Side-chain swaps in a minibinder against a Paenibacillus (2Fe-2S)-binding protein

The target, a Paenibacillus (2Fe-2S)-binding protein or one domain of it: MKEYFVAKETEVSEGGVVTVQAGKRVITVFKINDEFYAMNNTCPHKGASLCEGKIDKERKIVRCPWHLWDWSVETGELEAYTKKRLPVYTVKVIDGDILLYTK

The starting minibinder, 85 residues long: QSEELRRRMLRYIRLLKKPGSEEEEYELYEKIKEKEGEDLADTVFYIVKKVKEGRMSREEIREVLRRNFPELSEEVIEELVREIL

Predicted structure:
């Protein structure tokens, strides 16, 4: 398991987004309802950056900015189509640090 | 090209709206993907599945179609929306 520092918790506002280089992957971290969710930043459809997408806090989805596909930040699943999924990652807050964990 | 695309999309929407097992839906998806490519197959499958679950409004269907198929006229988009709903 590899650990990456994302940001100080106090630096990320509600609805805020931080992008992290984790090895060869670019991972985006969302703050939604005081919790943090992490997923691969690259939309699998056409390669759009999900950090630029719109967040729906109640549905816990990010909407791809190019083609408006909705991805669950919790599971990585394309909403209403469970056979499409992008990677999601564990996020923890330890001593005010937002930490990201990859396989 | 556009008229042919319209006809094919209407046909796939009708096929995907039929009730079926997950296995039958997956087989249909794979056939559409092989014939039309992943972009068309993914988009049509996504829209129909969201609509079956009641999670996509008429305006959202229009926007997804516009963004994924910019070559379609508004008239064709409205026809597709009517068929999807």
């Amino acid at each position: 398991m590899k650990e990456y520092f994302v940001a100080k918790e106090t630096e990320v506002s509600e609805g805020g987004v931080v992008t992290v280089q984790a090895g060869k992957r670019v991972i985006t971290v969302f703050k939604i309802n005081d919790e943090f969710y992490a997923m691969n930043n690259t939309c699998p459809h056409k390669g759009a950056s999900l950090c630029e997408g719109k967040i729906d806090k109640e549905r816990k989805i990010v909407r791809c900015p190019w083609h408006l596909w909705d991805w669950s930040v919790e599971t990585g699943e394309l909403e209403a189509y469970t056979k499409k999924r992008l990677p999601v990652y564990t996020v923890k807050v330890i001593d005010g640090d937002i930490l990201l964990y990859t396989k | 090209q556009s008229e042919e695309l319209r006809r094919r999309m209407l046909r796939y929407i009708r096929l995907l709206k039929k009730p079926g097992s997950e296995e039958e839906e997956y087989e249909l998806y794979e056939k559409i993907k092989e014939k039309e490519g992943e972009d068309l197959a993914d988009t049509v499958f996504y829209i129909v599945k969201k609509v079956k679950e009641g999670r996509m409004s008429r305006e959202e269907i229009r926007e997804v179609l516009r963004r994924n198929f910019p070559e379609l006229s508004e008239e064709v988009i409205e026809e597709l929306v009517r068929e999807i709903l």

The target site spans strands and loops, where Leu68, Trp69, Leu78 and Tyr81 offer nonpolar surface among charged residues such as Arg63, Asp70 and Lys84. The binder meets it mainly with helices 3 and 4. All structures and changes in binding described here are computed rather than measured. Each design makes swaps in the working design, the best binder so far.

1. Problem: Loop residue Met56 has no lasting target contact, and Glu63 in helix 4 rests on target Leu68. What does M56Y/E63I do? Solution: Predicted affinity is much higher, and both swaps are kept. Tyr56 lies against target Arg63 and Leu68 and hydrogen-bonds to the latter's backbone, while Ile63 only grazes Leu68. The tyrosine probably supplies a new anchor, though neither swap is tested alone.

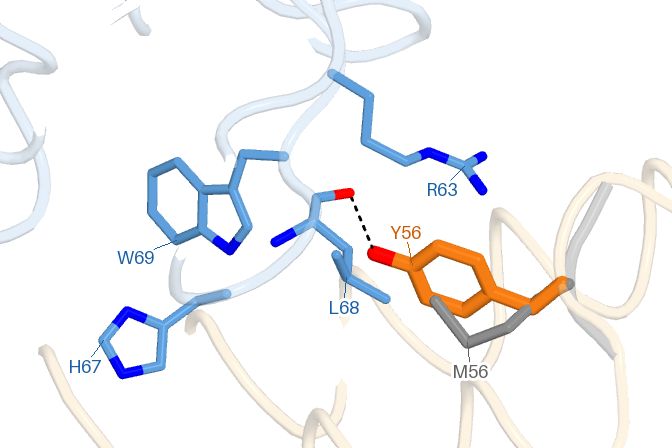
M56Y beside target Arg63, His67, Leu68 and Trp69, with the old side chain gray (overlaid on the new pose), the new one orange and target residues blue. Dashes in these pictures mark polar contacts in a single prediction; only those that persist from model to model count as bonds in the text.

2. Problem: Glu53 in helix 3 sits near the like-charged target Glu79, and Arg67 in helix 4 hydrogen-bonds to the backbone of target Pro65 and Trp66. How does E53R/R67S fare? Solution: The pair is predicted to diminish binding sharply and is dropped. Arg53 meets target Ala80, but Ser67 merely brushes target Trp66 and His67. Losing the backbone bonds likely outweighs any relief from repulsion.

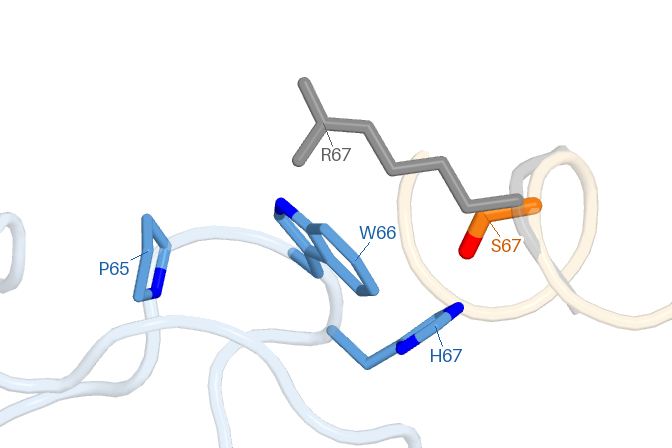
R67S beside target Pro65, Trp66 and His67.

3. Problem: Tyr56 contacts target Arg63 and Leu68, while Glu60 in helix 4 forms a salt bridge with the first and touches the second. What follows from Y56W/E60D? Solution: Predicted affinity is much lower, so the working design stands. Both new residues touch target Leu68, but the backbone hydrogen bond and salt bridge vanish. Tryptophan lacks the hydroxyl, and aspartate may be too short.

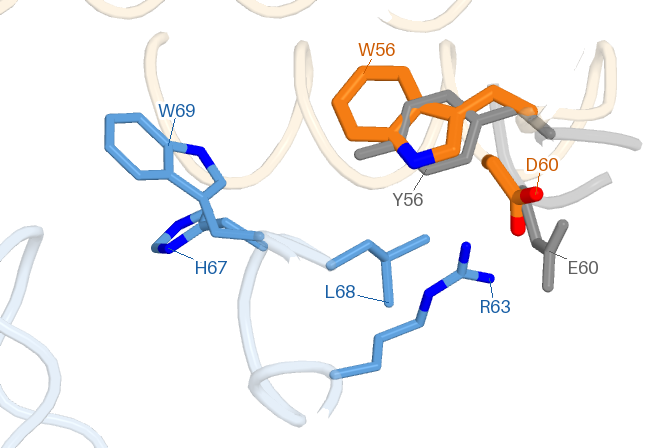
Y56W/E60D with target Arg63, His67, Leu68 and Trp69.

4. Problem: Glu38 in helix 3 pairs with target Lys84, as Glu60 does with target Arg63. What about E38Y/E60S? Solution: This design is predicted to diminish binding greatly and is set aside. Tyr38 finds no stable partner, and Ser60 hardly reaches target Arg63 or Leu68. The lost charge pairing is the likely cause, with each swap's share unknown.

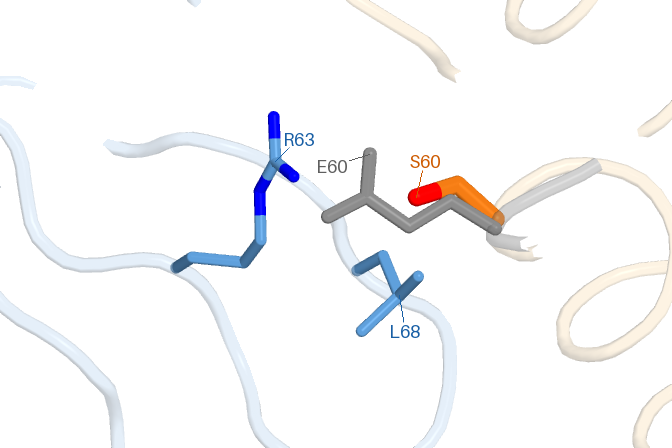
E60S near target Arg63 and Leu68.

5. Problem: Phe45 in helix 3 leans on target Tyr81, and Tyr56 engages target Arg63 and Leu68. What does F45Y/Y56L bring? Solution: Predicted affinity is far lower, and neither swap stays. Tyr45 keeps target Tyr81 and adds Thr82, whereas Leu56 only skims target Arg63. The contacts point toward the missing ring and hydrogen bond at position 56.

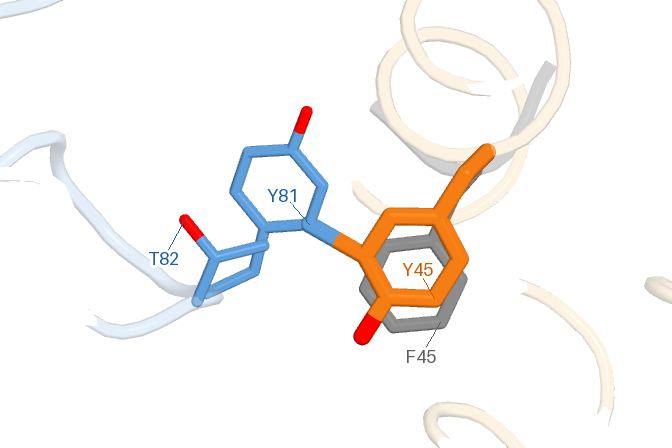
F45Y beside target Tyr81 and Thr82.

6. Problem: Lys49 in helix 3 touches target Ala80. Loop residue Arg55 lies against target Arg59, despite their like charges, and bonds through its backbone to target Arg63. How does K49H/R55W do? Solution: With predicted affinity much lower, it is discarded. Trp55 keeps those contacts without the repulsion, while His49 scarcely reaches target Ala80 and binder Tyr26 leaves target Tyr81. These modest changes do not fully explain the drop.

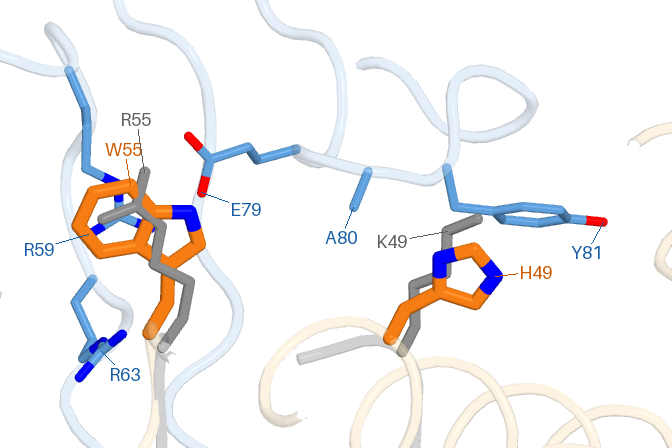
K49H/R55W among target Arg59, Arg63, Glu79, Ala80 and Tyr81.

7. Problem: Tyr26 in helix 2 rests on target Tyr81 and Lys83, and Thr43 in helix 3 has no consistent target contact. What comes of Y26H/T43S? Solution: The swaps are predicted to boost binding and join the working design. His26 hydrogen-bonds to target Tyr81 and still touches Lys83, while Ser43 grazes target His45. The new bond may help, though serine could also contribute.

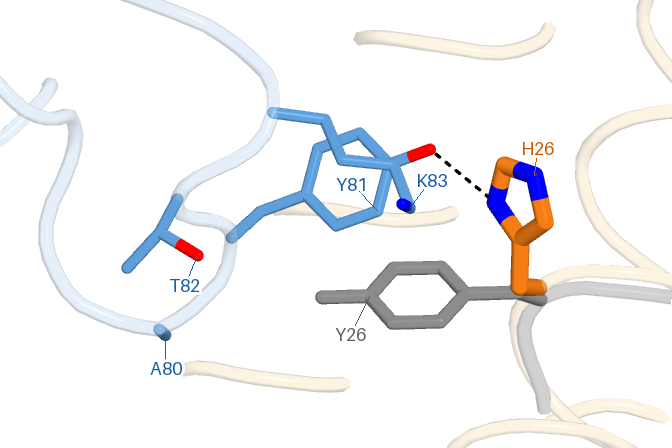
Y26H beside target Ala80, Tyr81, Thr82 and Lys83.

8. Problem: Tyr29 in helix 2 contacts target Tyr81, and Asn68 in helix 4 contacts target His67. What does Y29L/N68E change? Solution: Predicted affinity is higher, and both carry forward. Those contacts persist, and Glu68 adds a hydrogen bond to target His45. Binder Lys33, Asp42 and Tyr46 now engage target Tyr81, although His26 loses its hold there and on target Lys83. The smaller leucine may let neighbors close in, and glutamate is a good hydrogen-bond acceptor; either could matter.

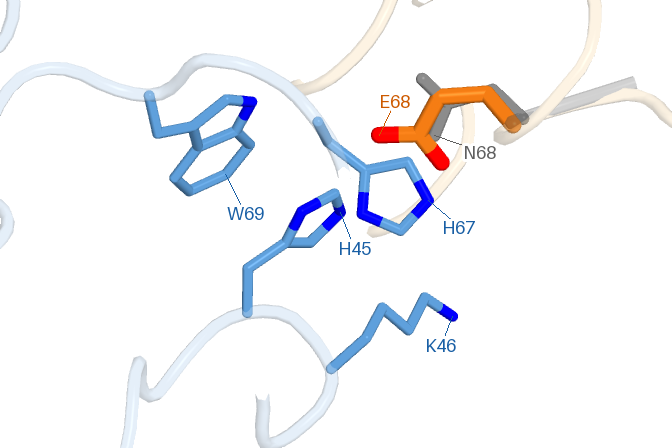
N68E with target His45, Lys46, His67 and Trp69.

9. Problem: Neither Pro19 in a loop nor Glu36 in helix 2 keeps contact with the target. What happens with P19A/E36D? Solution: Predicted affinity is about the same, and the working design stays. Binder Val64 picks up target His67, but both new residues remain off the interface, which probably explains the result.

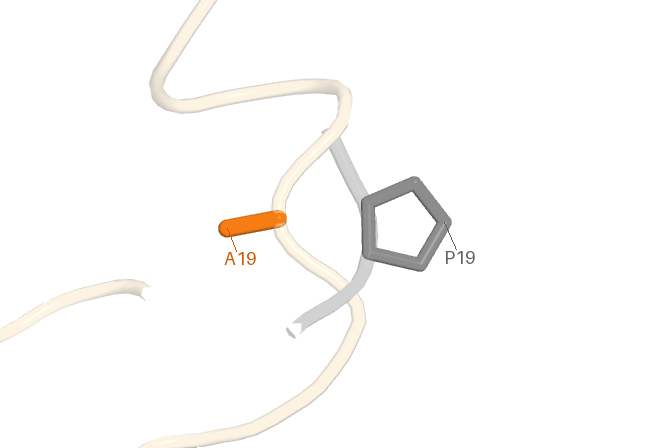
P19A, with no target residue near enough to draw.

10. Problem: His26 now only brushes target Tyr81 and Lys83, as Glu53 does target Ala80. How does H26D/E53K compare? Solution: Predicted binding is essentially unchanged, so the swaps are not adopted. Asp26 forms a salt bridge with target Lys83, Lys53 rests on target Ala80, and binder Arg55 pairs with target Glu79. However, binder Lys33, Asp42 and Tyr46 release target Tyr81, so gains and losses may cancel.

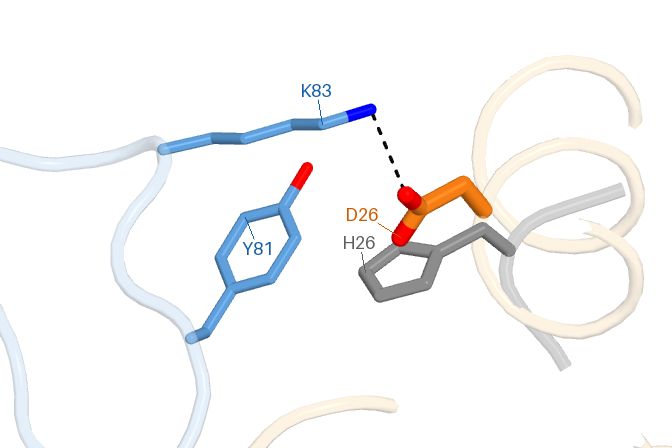
H26D beside target Tyr81 and Lys83.

11. Problem: Ser21 in a loop and Val76 in helix 5 have no regular target partners. What does S21T/V76T do? Solution: Predicted affinity holds roughly level, and neither swap is kept. The threonines also find no partner, so the interface presumably feels little difference.

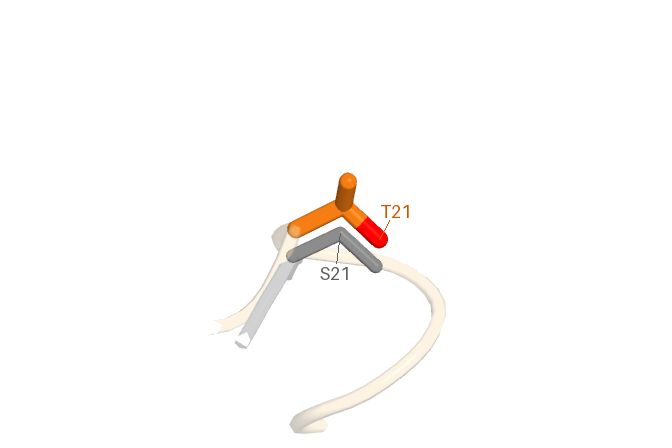
S21T, with no target residue within drawing range.

12. Problem: Tyr56 holds target Arg63 and Leu68, and Val64 in helix 4 also touches that leucine. What results from Y56I/V64M? Solution: The pair is predicted to diminish binding strongly and is dropped. Met64 retains target Leu68, but Ile56 disengages and neighboring Arg55 loses its grip on target Arg59 and Arg63. This suggests that tyrosine helps seat the loop.

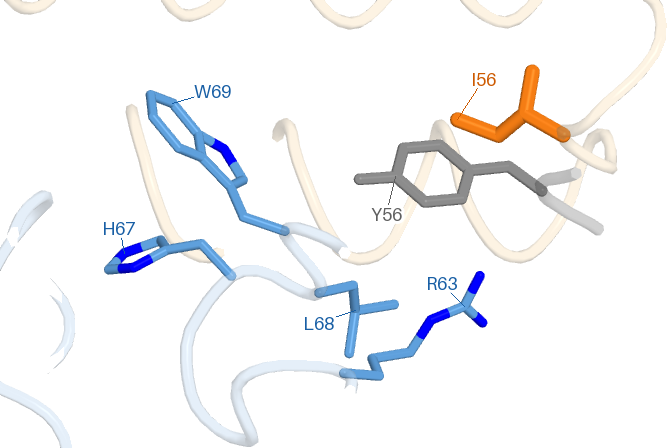
Y56I near target Arg63, His67, Leu68 and Trp69.

13. Problem: In helix 3, Asp42 touches target Trp69, hydrogen-bonds to Tyr81 and pairs with Lys84. Binder Tyr46 covers target Trp69, Leu78 and Tyr81 and bonds to the backbone of Asp70 and Glu79. What about D42Y/Y46F? Solution: Predicted affinity is lower, leaving the working design in place. Both new rings lie against target Trp69 and Tyr81, but neither makes the former polar bonds. Packing alone apparently cannot replace them.

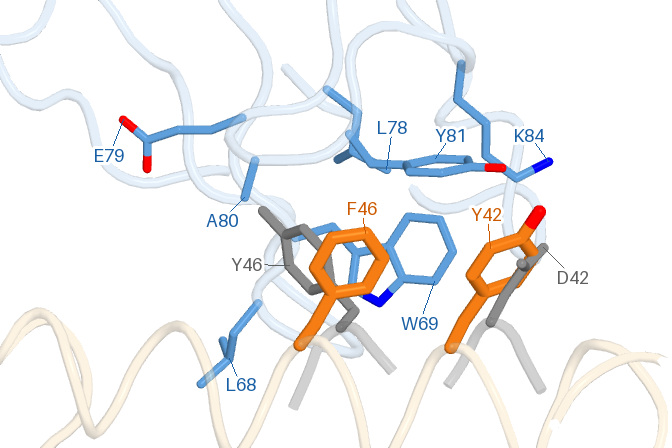
D42Y/Y46F among target Trp69, Leu78, Glu79, Ala80, Tyr81 and Lys84.

14. Problem: Glu53 skims target Ala80, and Val64 sits on target Leu68. How does E53F/V64L turn out? Solution: Much lower predicted affinity rules it out. Phe53 settles on target Ala80, Leu64 shifts to target His67, and binder Lys33, Asp42 and Tyr46 lose target Tyr81. Design 10 tolerates that last loss, perhaps through its new salt bridges; here added bulk may also disturb the fit.

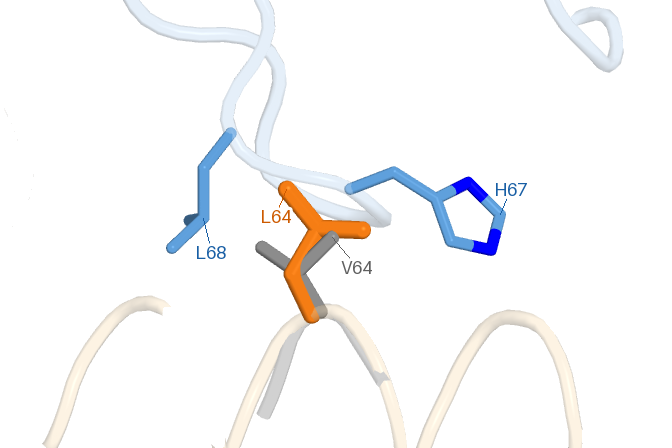
V64L beside target His67 and Leu68.

15. Problem: Phe45 contacts target Tyr81, and Val64 contacts target Leu68. What is the effect of F45Y/V64Y? Solution: It is predicted to diminish binding and is not retained. Tyr45 stays on target Tyr81, while Tyr64 trades target Leu68 for packing and a hydrogen bond with Trp69. That trade, or burying a hydroxyl at 45, may be costly, but the contacts do not settle it.

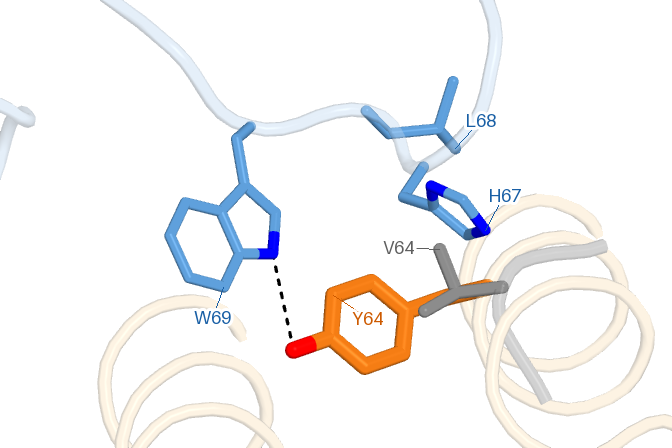
V64Y with target His67, Leu68 and Trp69.

16. Problem: Arg55 meets target Arg59 and Arg63, and Arg67 bonds to the backbone of target Pro65 and Trp66. Where does R55K/R67E lead? Solution: Predicted affinity is lower, and the swaps are left out. Lys55 preserves the old contacts, but Glu67 only grazes target Trp66 and His67. Glutamate cannot donate hydrogen bonds to backbone carbonyls, so the likely cause echoes design 2.

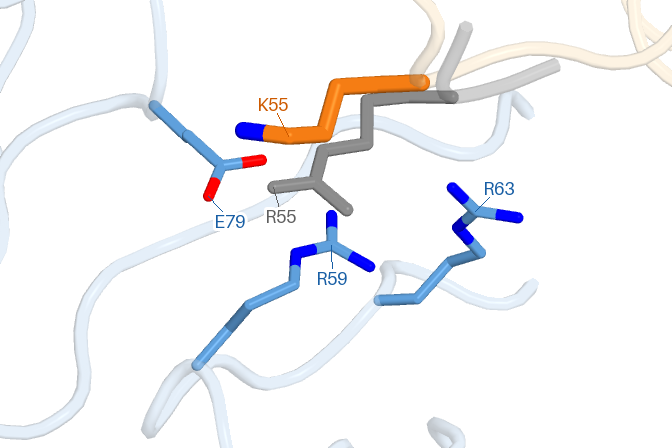
R55K near target Arg59, Arg63 and Glu79.

The best overall is design 8, carrying Y26H/Y29L/T43S/M56Y/E63I/N68E, with a confidently modelled interface and much higher predicted affinity than the start: QSEELRRRMLRYIRLLKKPGSEEEEHELLEKIKEKEGEDLADSVFYIVKKVKEGRYSREEIRIVLRREFPELSEEVIEELVREIL

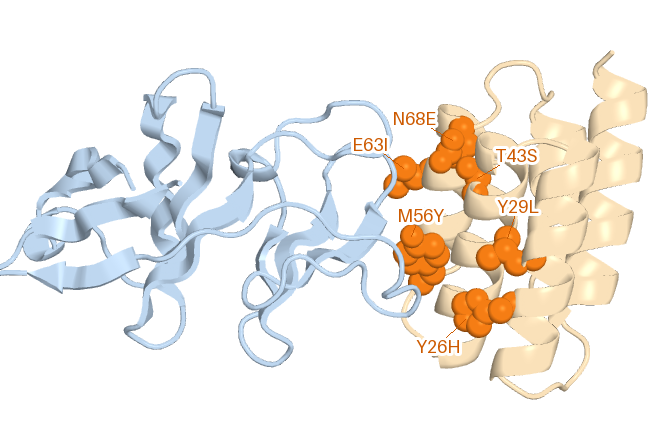
The final complex, with the target pale blue, the binder pale orange and side chains that differ from the start as orange spheres.

The predictions favor a binder that combines packing with hydrogen bonds to the target's backbone: tyrosine at 56 against target Arg63 and Leu68, tyrosine at 46 over target Trp69 and Leu78, and arginine at 67 reaching target Pro65 and Trp66. They also favor acidic side chains, with binder Glu38 and Asp42 facing target Lys84, Glu60 facing target Arg63, and Glu68 facing target His45. Binder Leu29, Phe45 and Lys33 surround target Tyr81, compact Val64 suits target Leu68, and binder Lys49 and Arg55 are best left in place.

Since swaps come in pairs, each position's role remains an inference. The predictions argue against replacing Tyr56 or Arg67, shortening Glu60, enlarging Val64, or trading polar bonds for aromatic bulk, while the swaps tried away from the interface make little difference.